# Mutational analysis of a minibinder against an ERAP1-like domain

The target is an ERAP1-like C-terminal domain-containing protein from Actinomycetes.

Target sequence: FAPQIRALLDGTGPAPDGLPLDPDLRWALWTALAATGHADAPDLAAELGRDDTASGRTAHLRALTARPLPEVKGEAWRAALEDPGLSNDQLDAVIGGFRAGERRDLIAPYDDAYFAAIRGVWATRSIEIARRIVLGLFPAADSLDAVDAWLTSNADAPGALRRLVIEQRDHLARDLRVRALGVNDV

Starting binder sequence: SRRRRADRETAAALAVILGLTEEEARNMVRDLAALKAGRASRRDPPPGTPVIDNGLLDLAQVLFDRYRR

This is the structural model for those sequences.
């Protein structure tokens, strides 16, 4: 797949009929190459040069963060939780890149840190930032044990925070049921 | 129907972009529909489902959503 995607991006390969290769689609293609380990910083910098706008800089950040490297995920985590200079869009990009490809092997080490952090995040960050972190970094773990432990131990947490965590728990519970039931036919 | 046309167009685009056969592309569209409906999981799919790199699933979802708008 990677050669086909690169040929499309280079203008040397076939393009789907009626599908304009706009900047958003170009960045989705580069992010897919990055997330699968087929693009690195030089490729992504070249695309930034073609789309040096505010949205292009944000998309470039997402694509860089999508790379499947432990140090990249570690920096993304620190930036999301600790960099007050990120705009809302930059935080979305960092969270999106952190989650790219759903690489549990790379991001599971942050599961405990999530539950340790979210009360502090809710208390100290703006509602817009706090919601993005609580929803976007919620760990898609293999059981409900950690989220249930948090809900039990944090009955006194703000109701709005608890409601968001419960919503994410319900999504995880449904996903776990689907995985347990077996084959997807449709 | 409009949905069936969107699915065919999505499959055709996936085949071109990813270098898939027609059958592989149709199977991928079926899997994307199941994911969107909550009948499948992106994580550790059960045996017998098509296995694809999750980085490509994000791209495929973008294409799927474009053709259904």
């Amino acid at each position: 797949f990677a050669p086909q995607i690169r040929a499309l991006l280079d203008g040397t390969g076939p393009a789907p009929d009626g599908l304009p290769l706009d900047p958003d689609l170009r960045w989705a293609l580069w992010t897919a190459l990055a997330a699968t380990g087929h693009a690195d910083a030089p490729d992504l910098a070249a695309e930034l040069g073609r789309d040096d706008t505010a949205s292009g800089r944000t998309a470039h950040l997402r694509a860089l963060t999508a790379r499947p490297l432990p140090e990249v995920k570690g920096e993304a985590w620190r930036a999301a939780l600790e960099d007050p200079g990120l705009s809302n869009d930059q935080l979305d990009a960092v969270i999106g890149g952190f989650r790219a490809g759903e690489r549990r092997d790379l991001i599971a080490p942050y599961d405990d840190a999530y539950f340790a952090a979210i009360r502090g995040v809710w208390a100290t960050r703006s509602i817009e930032i706090a919601r993005r972190i609580v929803l976007g970094l919620f760990p898609a773990a293999d059981s409900l044990d950690a989220v249930d432990a948090w809900l039990t131990s944090n009955a006194d947490a703000p109701g709005a925070l608890r409601r968001l965590v419960i919503e994410q728990r319900d999504h995880l519970a449904r996903d776990l049921r689907v995985r347990a039931l077996g084959v997807n036919d449709v | 129907s409009r949905r069936r046309r969107a699915d065919r167009e999505t499959a055709a685009a996936l085949a071109v972009i990813l270098g898939l056969t027609e059958e592989e592309a149709r199977n991928m569209v079926r899997d994307l529909a199941a994911l969107k409906a909550g009948r499948a999981s992106r994580r550790d799919p059960p045996p017998g489902t098509p296995v694809i790199d999750n980085g490509l699933l994000d791209l495929a979802q973008v294409l799927f959503d474009r053709y259904r708008r």

All structures and binding effects are computational predictions, with no experimental measurements behind them.

## 1. L18E and Y67H

Together, L18E and Y67H are predicted to be severely damaging. In the parent sequence, first-helix Leu18 rests against target Phe1 and Ile5, and third-helix Tyr67 against target Leu19. The mutant cannot be placed reliably, perhaps because these greasy surfaces accommodate charged or polar replacements poorly.

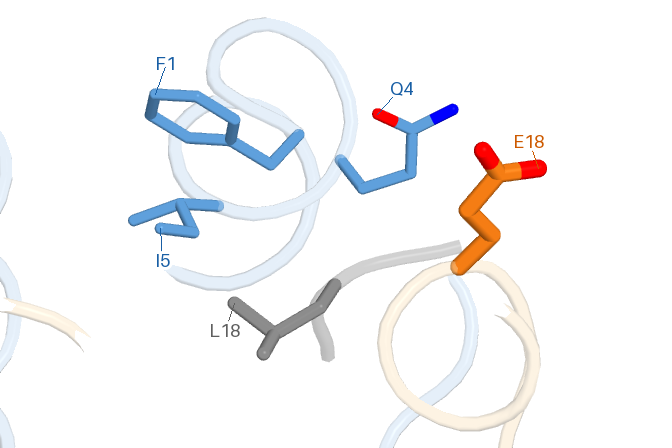
L18E overlaid on the parent pose near target Phe1, Gln4 and Ile5, with the old side chain gray, the new orange and target residues blue. Throughout, dashed lines are the polar contacts of just the one model drawn; some don't hold up in repeat predictions, and the text doesn't count them.

## 2. D44N and G55A

The D44N and G55A design is superior by the score and becomes the parent sequence. Loop residue 44 trades its salt bridge with target Arg179 for packing and a hydrogen bond to that residue's backbone. In the third helix, Ala55 adds a methyl group against target Ala35, which glycine only grazed. Either mutation could be responsible.

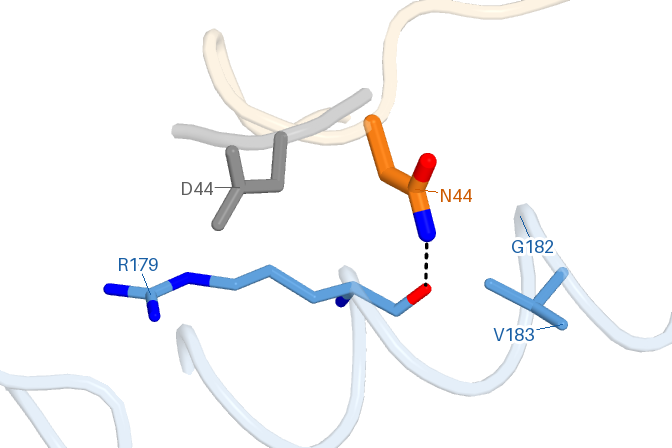
D44N beside target Arg179, Gly182 and Val183, with the old binder overlaid on the new pose.

## 3. R39Y and R66K

With R39Y and R66K, the binder is less likely to bind, by the model. Loop residue 39 loses a glancing contact with target Val178. Third-helix Lys66 preserves the salt bridge to target Asp22 and adds packing with Leu19 and Leu25, so the contacts do not readily explain the decline.

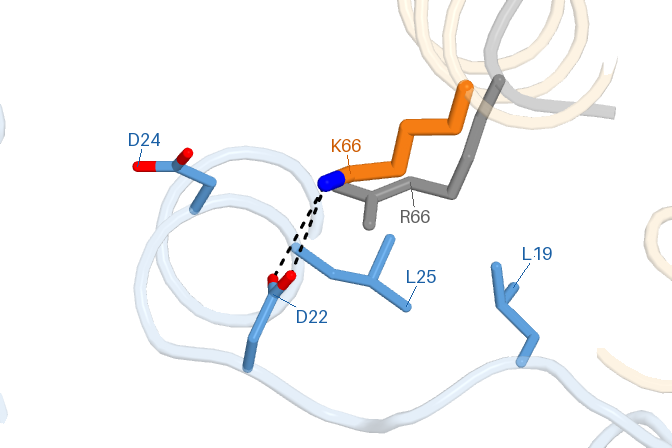
R66K near target Leu19, Asp22 and Leu25.

## 4. V16F, A55T and L59V

Combining V16F, A55T and L59V is predicted to be highly damaging. First-helix Phe16 meets the same target stretch as valine, Pro14 to Pro16. Thr55 extends to target Ala32 and Thr36, but the shorter Val59 loses target Ala28 and Ala32, retaining Leu29. Both are beta-branched residues, which may suit the third helix poorly.

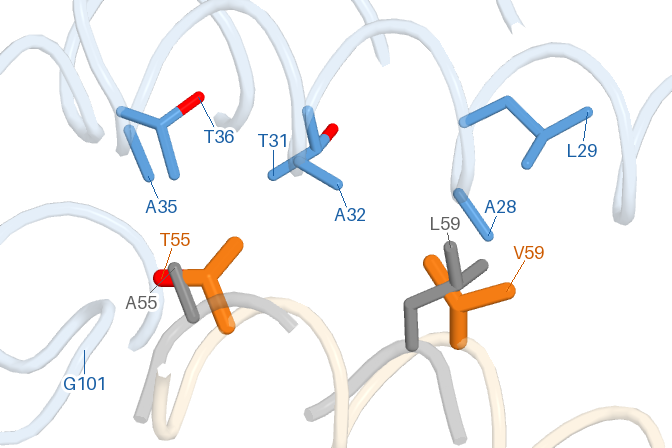
A55T and L59V among target Ala28, Leu29, Ala32, Ala35 and Thr36.

## 5. G38F and N54Q

G38F with N54Q is far inferior by the score. Loop residue Phe38 gains target Val178 and Val186, while Gln54, on the third helix, adds target Glu102 to its Gly101 contact. However, binder Ser41 and Asn44 lose their hydrogen bonds to the target, suggesting that the added bulk disturbs the loop.

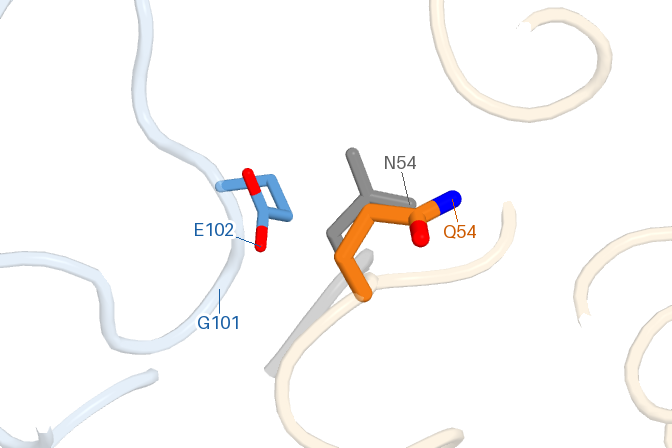
N54Q beside target Gly101 and Glu102.

## 6. R42N and R66Y

The model makes the R42N and R66Y design much less likely to bind. Loop residue 42 loses its light contact with target Glu102. Tyr66 lies against target Leu19 and Pro20 but gives up the Asp22 salt bridge. Removing positive charge near these acidic residues plausibly costs more than the ring supplies.

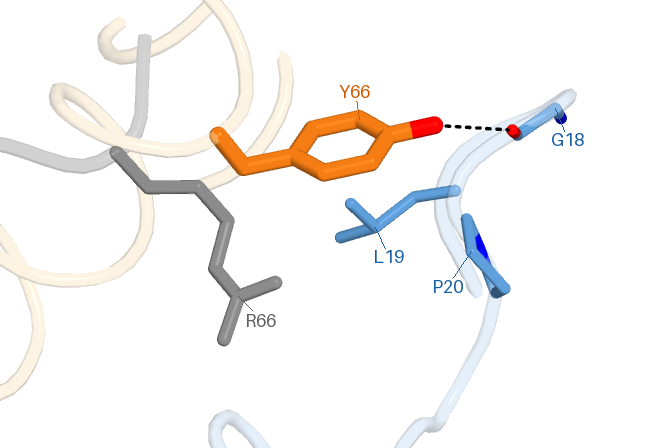
R66Y near target Gly18, Leu19 and Pro20, with the old binder overlaid on the new pose.

## 7. R26E, M28E and A55G

R26E, M28E and A55G are jointly predicted to be very damaging. Second-helix positions 26 and 28 have no persistent target contact before or after, so any effect there is probably indirect. Gly55 surrenders the packing with target Ala35 and may also loosen its helix.

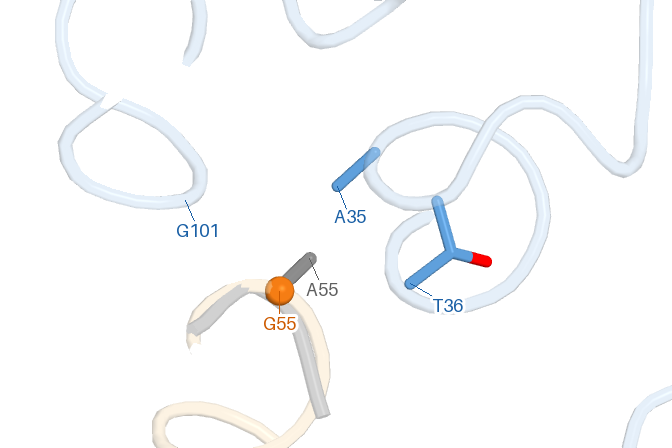
A55G near target Ala35, Thr36 and Gly101.

## 8. A55G, L59I and R66I

A design carrying A55G, L59I and R66I is markedly inferior by the score. Gly55 again loses target Ala35, Ile59 keeps target Leu29 and Ala32 but misses Ala28, and Ile66 cannot pair with target Asp22. These losses along the third helix may be cumulative.

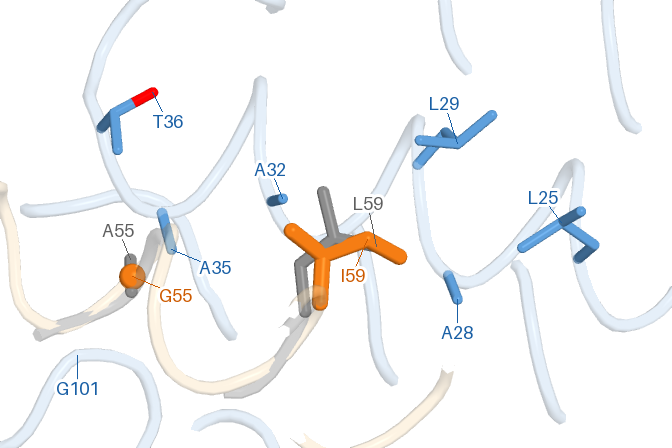
L59I and A55G facing target Ala28, Leu29, Ala32 and Ala35.

## 9. G38V, R43Y and R66N

G38V, R43Y and R66N leave the binder far less likely to bind, by the model. The pose shifts, with Val38 touching target Val183. Loop residue Tyr43 still contacts target Arg179 but lacks arginine's salt bridge to Asp142 and hydrogen bond to the Ala140 backbone. Asn66 forfeits the pairing with target Asp22, so lost charge complementarity is a plausible cause.

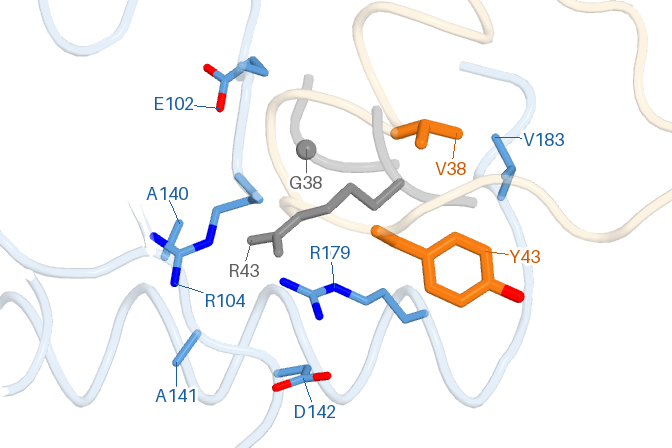
R43Y and G38V near target Ala140, Asp142, Arg179 and Val183.

## 10. R43W, P47H and L59K

The combination of R43W, P47H and L59K is predicted to be severely damaging, and no dependable complex emerges. Tryptophan cannot reproduce the salt bridge from binder Arg43 to target Asp142, and Lys59 would bring charge to the nonpolar patch of target Ala28, Leu29 and Ala32. The loop's Pro47 had no lasting target contact.

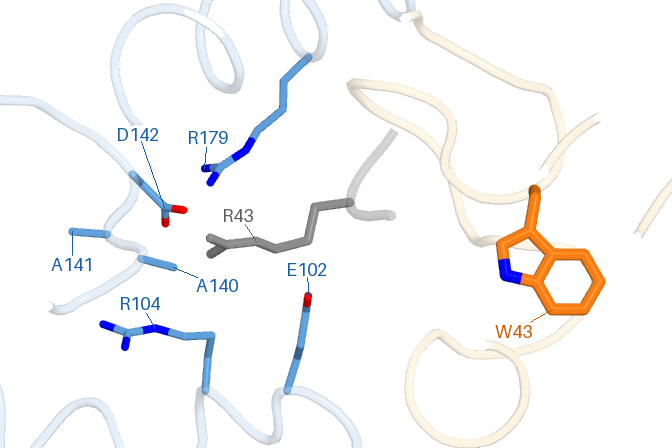
R43W overlaid on the parent pose near target Arg104, Ala140, Asp142 and Arg179.

## 11. V16Y, G38V and S41K

By the score, the V16Y, G38V and S41K design is inferior. In a shifted pose, Tyr16 reaches target Leu8 and hydrogen-bonds to the Pro14 backbone, while Val38 meets target Val178 and Arg179. Lys41 loses serine's hydrogen bond to target Asp175, and its charge may be unwelcome near Arg179.

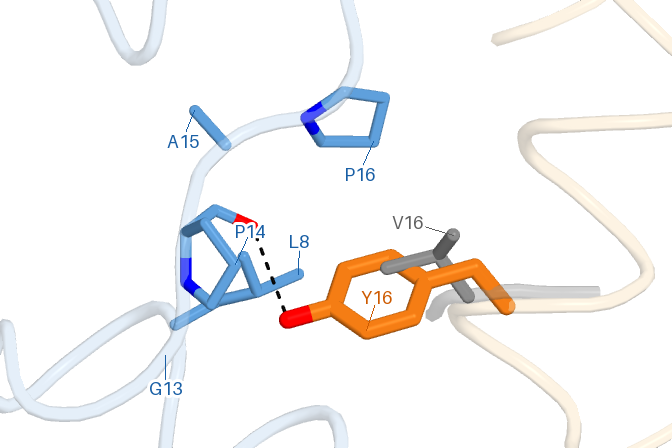
V16Y beside target Leu8, Pro14 and Pro16.

## 12. A15Q, V16I and S41D

A15Q, V16I and S41D are together predicted to be advantageous, and this design becomes the parent sequence. First-helix position 15 remains out of steady contact. Ile16 keeps target Pro14 and Pro16 but loses Ala15, while binder Ile17 gains target Ile5. Asp41 exchanges the hydrogen bond to target Asp175 for a salt bridge with Arg179 and packing with Val178. That charge pairing is an appealing explanation, although it is not tested alone.

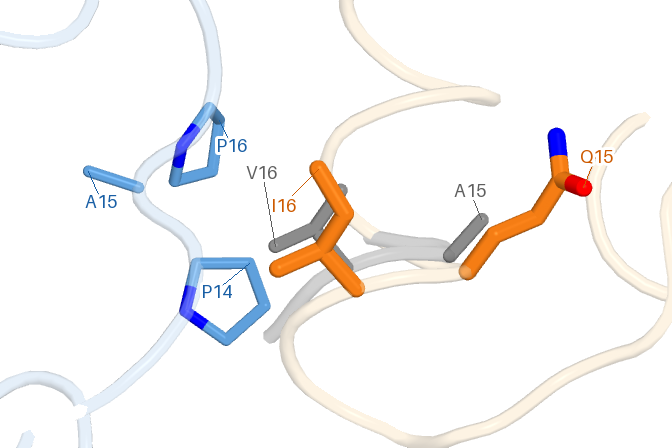
V16I and A15Q near target Pro14, Ala15 and Pro16.

## 13. L18Q, R43L and P46A

With L18Q, R43L and P46A, the design is greatly inferior by the score, and its placement is uncertain. In the parent sequence, Leu18 only brushes target Phe1, as the loop's Pro46 does target Val183. Leu43 cannot pair with target Asp142, and replacing proline may make the loop more flexible.

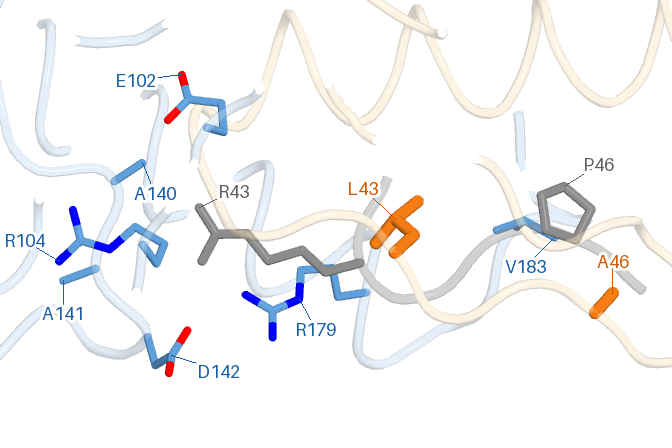
R43L and P46A near target Asp142, Arg179 and Val183.

## 14. D31F, A40V and L63I

The D31F, A40V and L63I design is more likely to bind, by the model, and becomes the parent sequence. Second-helix position 31 stays off the interface, loop position 40 still skims target Val178, and third-helix Ile63 contacts target Leu19 as leucine did.

Elsewhere, binder Arg42 settles against target Glu102, and binder Asn54 hydrogen-bonds to the target Gly101 backbone. Binder Arg43 loses its hydrogen bond to target Ala140 but escapes the like charge of Arg104. The benefit may therefore be indirect.

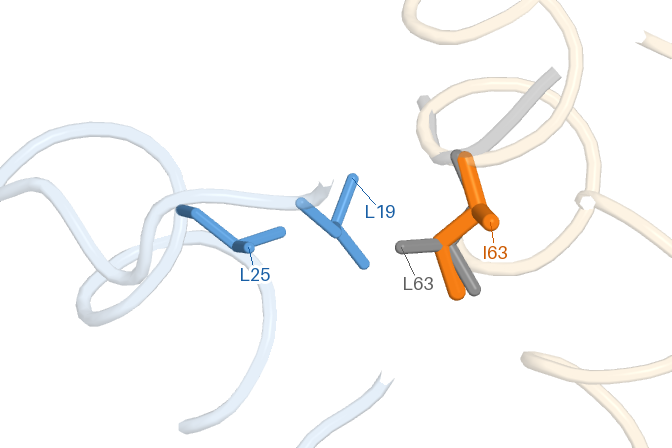
L63I beside target Leu19 and Leu25.

## 15. A55N and Y67M

Introducing A55N and Y67M is predicted to be damaging. Asn55 keeps target Ala35 and adds a hydrogen bond to the Gly101 backbone. Met67 retains target Gly18 and Leu19 but loses tyrosine's hydrogen bond to the Asp17 backbone. The salt bridges from binder Asp41 and Arg43 also disappear, which may outweigh the gain.

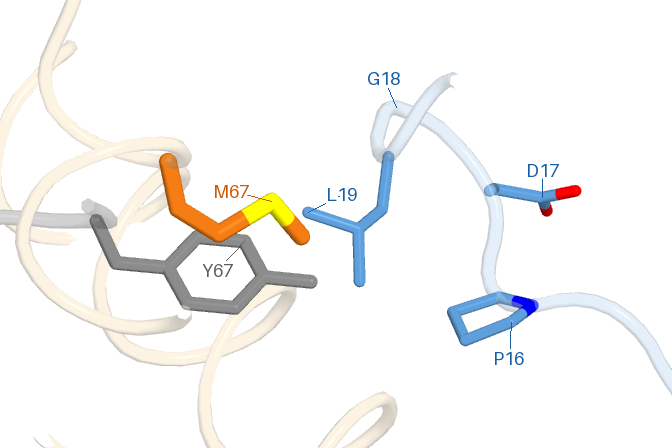
Y67M near target Asp17, Gly18 and Leu19.

## 16. N54K, L59Y and R66A

N54K, L59Y and R66A yield a design that is inferior by the score. Lys54 retains the hydrogen bond to target Gly101 but approaches the positive Arg103. In a shifted pose, Tyr59 reaches target Phe1, Ile5 and Leu33 and hydrogen-bonds to Thr36, while leaving Ala28 and Leu29. Ala66 keeps target Leu25 but loses Leu19 and the Asp22 salt bridge. The ring's broader contact apparently does not offset these costs.

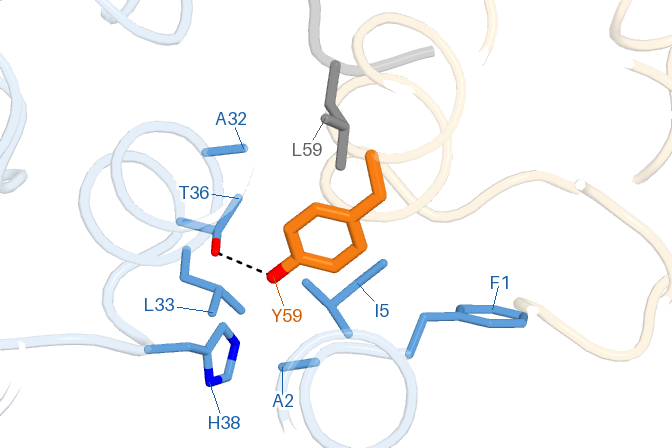
L59Y among target Phe1, Ile5, Ala32, Leu33 and Thr36.

## What the target favors

Design 14 is the best overall, far superior to the start by the score and with a confidently predicted interface. It carries A15Q, V16I, D31F, A40V, S41D, D44N, G55A and L63I.

Final binder sequence: SRRRRADRETAAALQIILGLTEEEARNMVRFLAALKAGRVDRRNPPPGTPVIDNALLDLAQVIFDRYRR

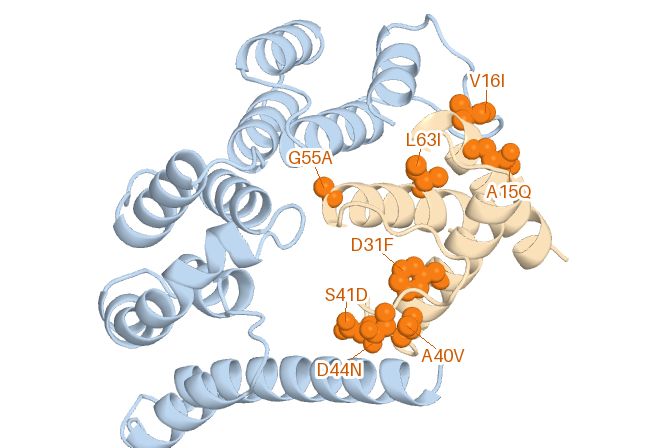
The final complex, with the target pale blue, the binder pale orange and side chains differing from the start as orange spheres.

Because mutations were always combined, individual preferences remain inferences. The predictions favor aliphatic residues at binder positions 13, 16 and 17, covering target Ile5, Leu8, Pro14 and Pro16. On the third helix, they favor a small Ala55 against target Ala35, Leu56 against Phe1 and Thr36, Leu59 against Ala28, Leu29 and Ala32, and Ile63 against Leu19.

Around this nonpolar core, the predictions favor complementary charges: binder Asp41 with target Arg179, and binder Arg42, Arg43 and Arg66 with target Glu102, Asp142 and Asp22, respectively. Binder Asn44, Asn54 and Tyr67 supply hydrogen bonds to the target backbone.

The predictions disfavor designs with polar residues at binder position 18, bulk at 38, a return to glycine at 55, or any tested replacement of Arg43, Leu59, Arg66 or Tyr67. Extra packing that comes at the expense of salt bridges or hydrogen bonds is generally not rewarded.